Designing a minibinder for a TubC N-terminal docking domain

The surface covered by the binder was mostly helical, with hydrophobic side chains bordered by aspartates and histidines. It belonged to a TubC N-terminal docking domain-containing protein from Comamonadaceae.

Target sequence: MTPESILELLWAQGFTVCLVERYRLAVSPASTLQDSQRELLRANKAAIVAALREADSIIADLLKAAMLACDHHGDNPAAREAMCADCLATPPHLRADLLAHFKQTYRGQA

The binder had 65 residues and three helices.

Starting sequence: MPKSIKEQFYERFIKKIDEFDNKSSKFFFEALVVAIQKELERPGGLTEEELEEYKEVKEELEKRL

The two are predicted to dock like this:
Amino acid sequence: MTPESILELLWAQGFTVCLVERYRLAVSPASTLQDSQRELLRANKAAIVAALREADSIIADLLKAAMLACDHHGDNPAAREAMCADCLATPPHLRADLLAHFKQTYRGQA
Amino acid sequence: MPKSIKEQFYERFIKKIDEFDNKSSKFFFEALVVAIQKELERPGGLTEEELEEYKEVKEELEKRL
């Protein structure tokens, strides 16, 4: 399986997978991971990390654009935290289109 | 057995859509609808089953907005 397929599979199983410190996987919720899911992550860790590093600019830009939207609306910290969680919960393959829409609306195009 | 795309969107987004009644939260969900629509229009990206599920999710989000 490709690392992208593994990430989409885990998303479909109720998990959010992200990169910590550029080299560690964080999976939420970790308490519900089954042994087969843990083994899938362990056996493919390097490939998944590499794929997430390649996509890292998309999620970083998405969170930045989402915070600019929050700035525009004067959102409190709880609302900003909820926005970040929603961005991270978004299926990986939709994040680029989500980012484009945020940038179109709140920053304009450079 | 993985949850359906509709079940995942419900658990992650739809059941909490009223939690934050503010412009940023509403904009996020509107942007999510736009992203889903673009994926539905993307040639060769989704299976027939995935297309149907994303259409259902889009409709459910639109009802709530």

All structures and outcomes here are model predictions, untested by experiment. Each trial made swaps in the working design, meaning the best binder so far, and was compared with it.

Trial 1. P2A and S24T replaced a proline resting on target A12 and a serine hydrogen-bonded to target D75. With both included, the binder was predicted to track the working design closely. The alanine made no lasting contact, while threonine kept the bond and touched target A69, C70 and M83, suggesting room for an extra methyl group. Neither swap was kept.

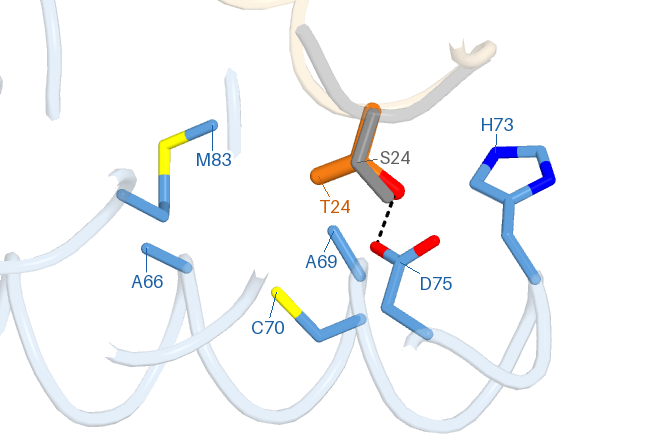
S24T near target A69, C70, D75 and M83, with the old side chain gray, the new one orange and target residues blue. Only one of the repeated predictions is pictured each time, with dashes for its possible hydrogen bonds; the discussion ignores those that don't recur across predictions.

Trial 2. Q8F and F13L altered helix 1, where glutamine met target W11 and A12, and phenylalanine met target D86, A89 and T90. The modelled grip was about the same. The binder shifted, setting its F8 against target A89, T90 and P91, perhaps compensating for a leucine that only grazed target D86. The working design stood.

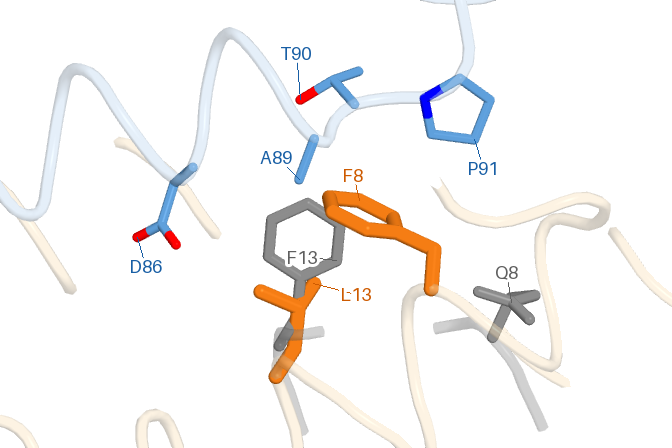
Q8F and F13L near target D86, A89, T90 and P91, with the old binder laid onto the new pose.

Trial 3. S24M and F28M replaced the serine bonded to target D75 and a ring nestled among target M83, D86, C87, L98 and F102. Once they were introduced, predicted binding became far weaker. No reliable pose emerged, so crowding at the serine site and loss of aromatic packing remained conjectures.

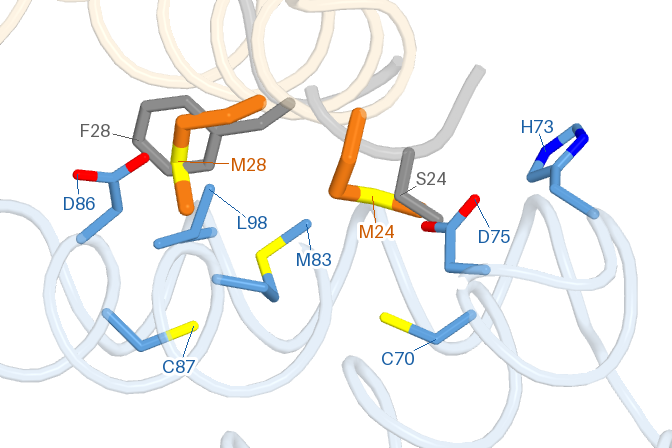
S24M and F28M near target D75, M83, C87 and L98.

Trial 4. F27V and E39L changed helix 2, where phenylalanine touched target H101, F102, T105 and Y106, and glutamate touched target H93 and L94. For this variant, predicted affinity rose. The new residues kept all those partners except H101, and binder A31 and L32 gained contact with target L98. The helix may have settled more snugly, and both swaps were carried forward.

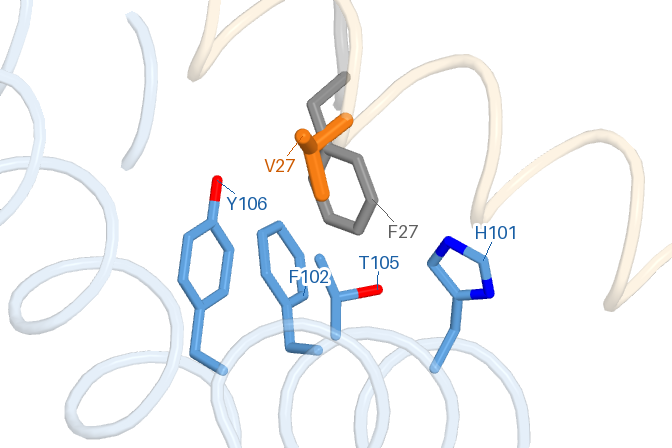
F27V near target H101, F102, T105 and Y106.

Trial 5. E30D and R42L replaced a glutamate brushing target H101 and an arginine brushing target H93 and D97. The variant was expected to bind less avidly than the working design. Aspartate still grazed target H101, leucine grazed target E8, and binder L32 lost target L98. Removing a positive charge near target D97 may have hurt, but these faint contacts explained little.

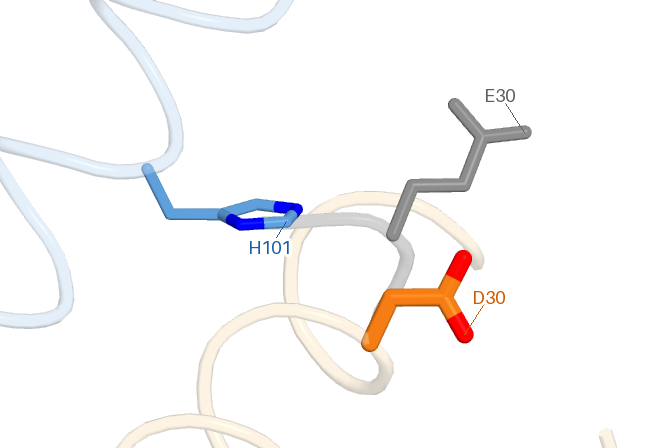
E30D beside target H101.

Trial 6. F28H and R42S changed the ring seated against target M83, C87, L98 and F102, and the arginine near target D97. With these included, the binder was predicted to underperform the working design badly. It could not be placed with confidence; histidine was plausibly too polar for that largely hydrophobic pocket.

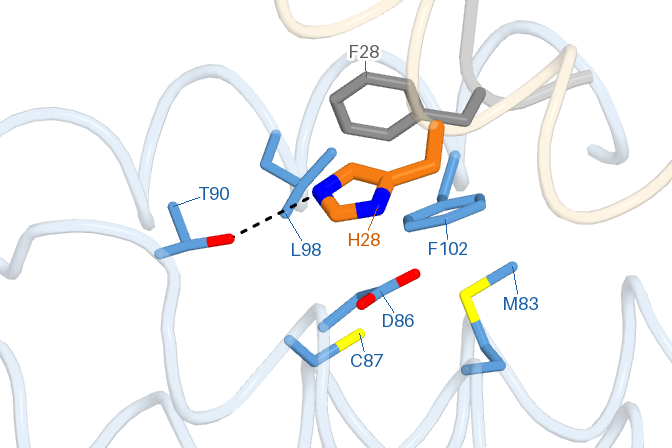
F28H among target M83, D86, C87, L98 and F102.

Trial 7. L32S and Y54T replaced a leucine lying against target L98 and a tyrosine hydrogen-bonded to target H93. The computed grip was far looser, and the binding geometry was uncertain. Small polar residues may have given up both contacts and loosened the binder's own fold.

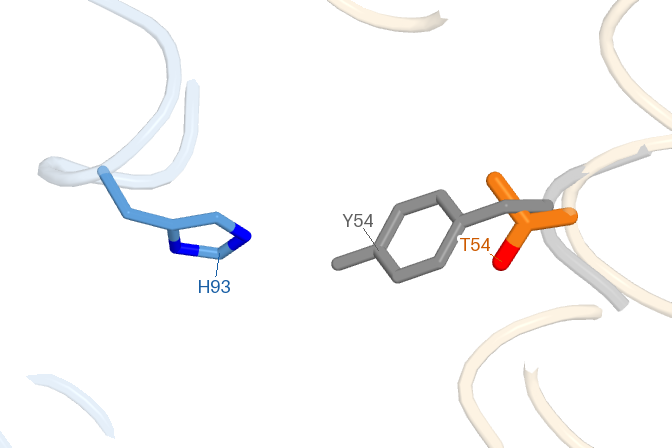
Y54T near target H93, with the variant laid onto the earlier pose.

Trial 8. A31G, V34I and K63E changed an alanine against target L98 and H101, a valine skimming target H101, and a lysine with no steady partner. Once they were introduced, the design became a tighter binder in the model. Glycine made little contact, isoleucine leaned on target H101, and the backbone of binder V27 hydrogen-bonded to that histidine. Removing a methyl group perhaps made room for this arrangement. All three swaps were kept.

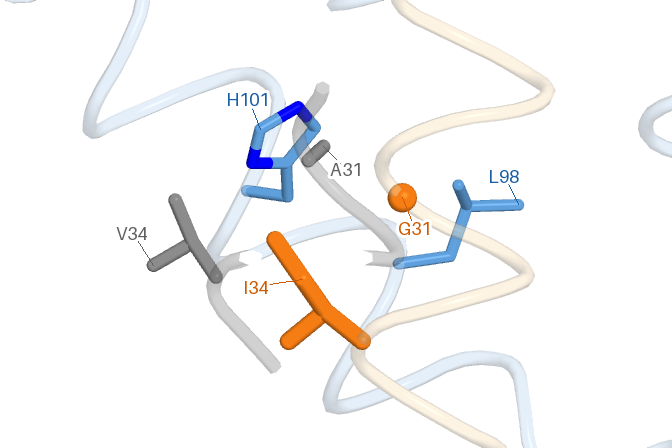
A31G and V34I near target L98 and H101.

Trial 9. F13D and S24N replaced the ring on target D86, A89 and P91, and the serine bonded to target D75 and the A69 backbone. Predicted affinity fell sharply. Asparagine found hydrogen bonds to target D75 and Y106, but the new aspartate lay close to target D86, where like charges probably repelled.

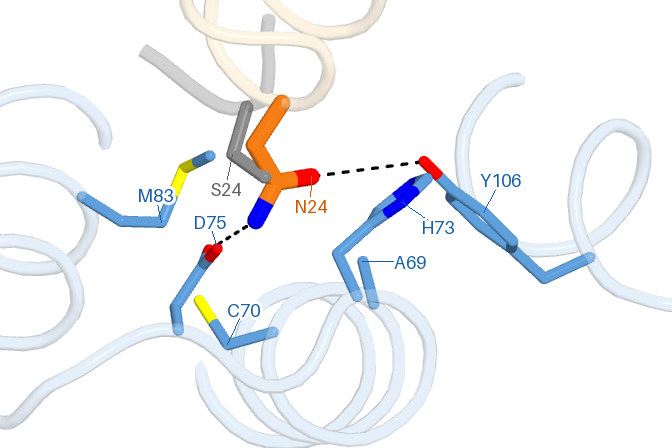
S24N near target A69, H73, D75, M83 and Y106.

Trial 10. Q8E and I36K replaced a glutamine bonded to the backbone of target W11 and an isoleucine grazing target L94. The variant was expected to bind far less avidly. Lysine formed a salt bridge with target E8, but glutamate had no steady partner, and binder I5 and F9 lost contacts. Loosening helix 1 apparently outweighed the new bridge.

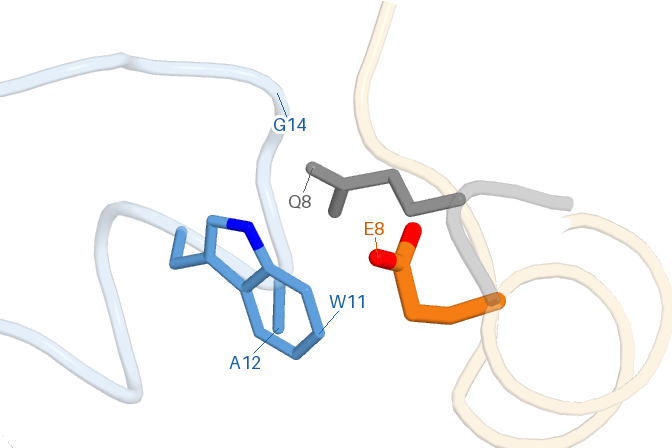
Q8E near target W11, A12 and G14.

Trial 11. E19K and F20M altered a loop, where glutamate had no stable contact and phenylalanine covered target A78, A79 and A82. With both included, predicted binding stayed close to that of the working design. Lysine found no partner and methionine merely brushed target D86, suggesting the alanine patch contributed little. Neither swap was retained.

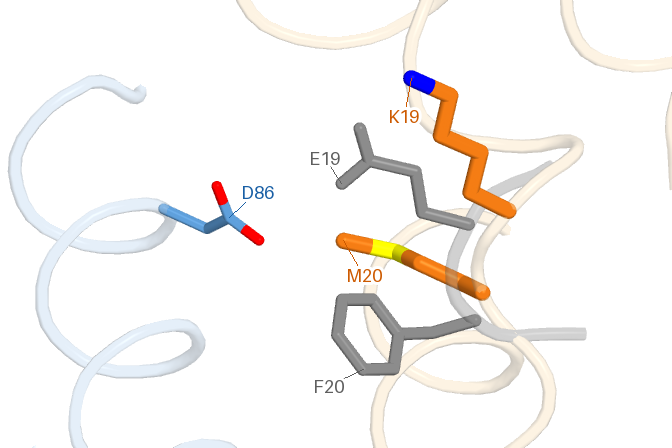
E19K and F20M near target D86, with the old binder laid onto the new pose.

Trial 12. S24W and G31M enlarged the serine bonded to target A69 and D75, and the glycine beside target L98 and H101. The modelled grip was much looser. No trustworthy pose was found; one or both sites probably lacked room for such bulk.

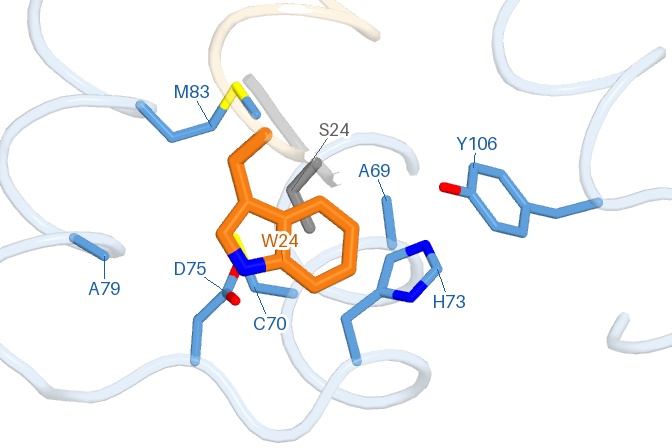
S24W near target A69, H73, D75 and M83, with the variant laid onto the earlier pose.

Trial 13. F9L and F20I replaced rings lying on target W11 and L94 and on the target's alanine patch, respectively. Once they were introduced, computed binding was neither tighter nor weaker. Leucine met target P91, and isoleucine made no lasting contact. New packing elsewhere, including binder I36 on target L94, may have compensated. The working design was unchanged.

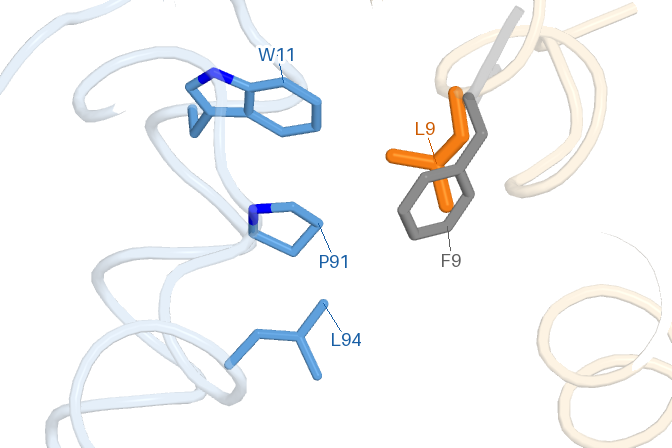
F9L near target W11, P91 and L94.

Trial 14. V33I and L39R changed a valine without steady target contact and a leucine against target E8 and H93. For this variant, predicted affinity rose. Isoleucine remained unengaged, whereas arginine formed a salt bridge with target E8. That charge pairing was the likelier cause, although it was not tested alone. Both swaps were carried forward.

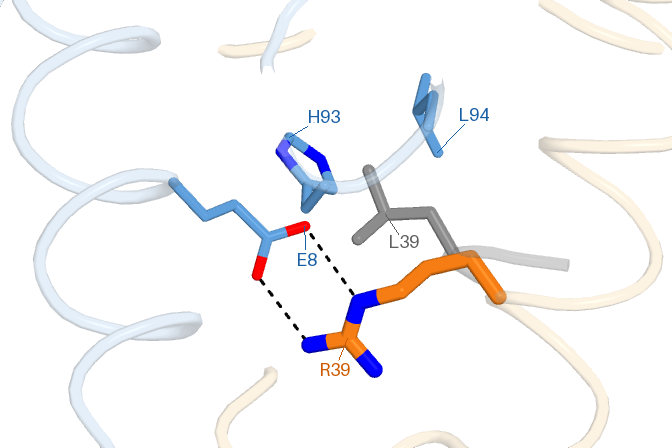
L39R near target E8, H93 and L94.

Trial 15. F13I and N22D replaced the ring on target D86 and A89, and an asparagine skimming target D75 and A79. The variant was expected to bind less avidly. Isoleucine retained only target A89, and aspartate sat near the like charge of target D75. Either reduced packing or repulsion could have been responsible.

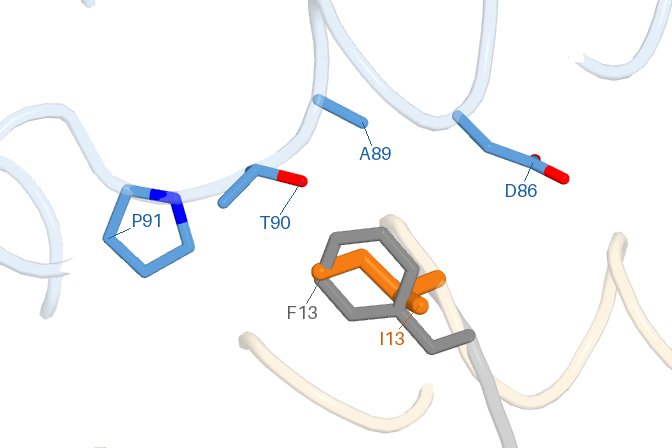
F13I near target D86, A89, T90 and P91.

Trial 16. S24D, F28W and Y54L changed the serine bonded to target A69 and D75, the pocket phenylalanine, and the tyrosine bonded to target E8 and H93. With all three included, the binder was predicted to fall far short of the working design. Aspartate and leucine held no steady contacts, while tryptophan hydrogen-bonded to target T90 and the D86 backbone but missed L98 and F102. Three anchors seemed to have been disturbed together.

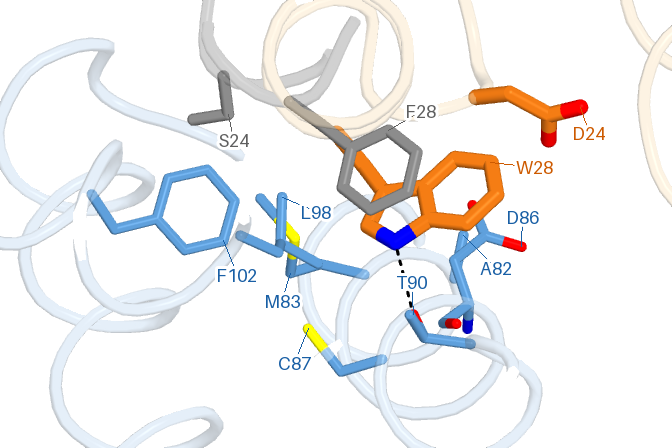
S24D and F28W near target M83, D86, T90, L98 and F102.

The best design came from trial 14 and was predicted to bind far better than the start. It carried F27V, A31G, V33I, V34I, E39R (by way of leucine) and K63E.

Final sequence: MPKSIKEQFYERFIKKIDEFDNKSSKVFFEGLIIAIQKRLERPGGLTEEELEEYKEVKEELEERL

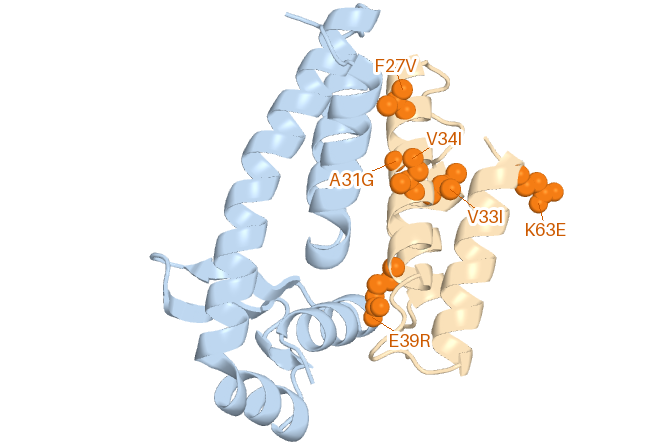
The final complex, with the target pale blue, the binder pale orange and side chains that differ from the start as orange spheres.

The predictions favored an interface built on binder helix 2, with F28 in the pocket lined by target M83, C87, L98 and F102, and a small hydroxyl residue, serine or threonine, at position 24 beside target D75. Around target H101 they favored binder V27, G31 and I34. Binder R39 supplied a positive charge for target E8, and binder Y54 hydrogen-bonded to target E8 and H93. Helix 1 covered target W11 and A89 and paired its K16 with target D86, while binder positions 9, 13 and 20 tolerated some other hydrophobic side chains.

Because swaps always came in groups, these individual preferences remained inferences. With that caution, the predictions favored avoiding bulk at binder positions 24 and 31, replacement of binder F28 or Y54, and acidic side chains facing target D75 or D86.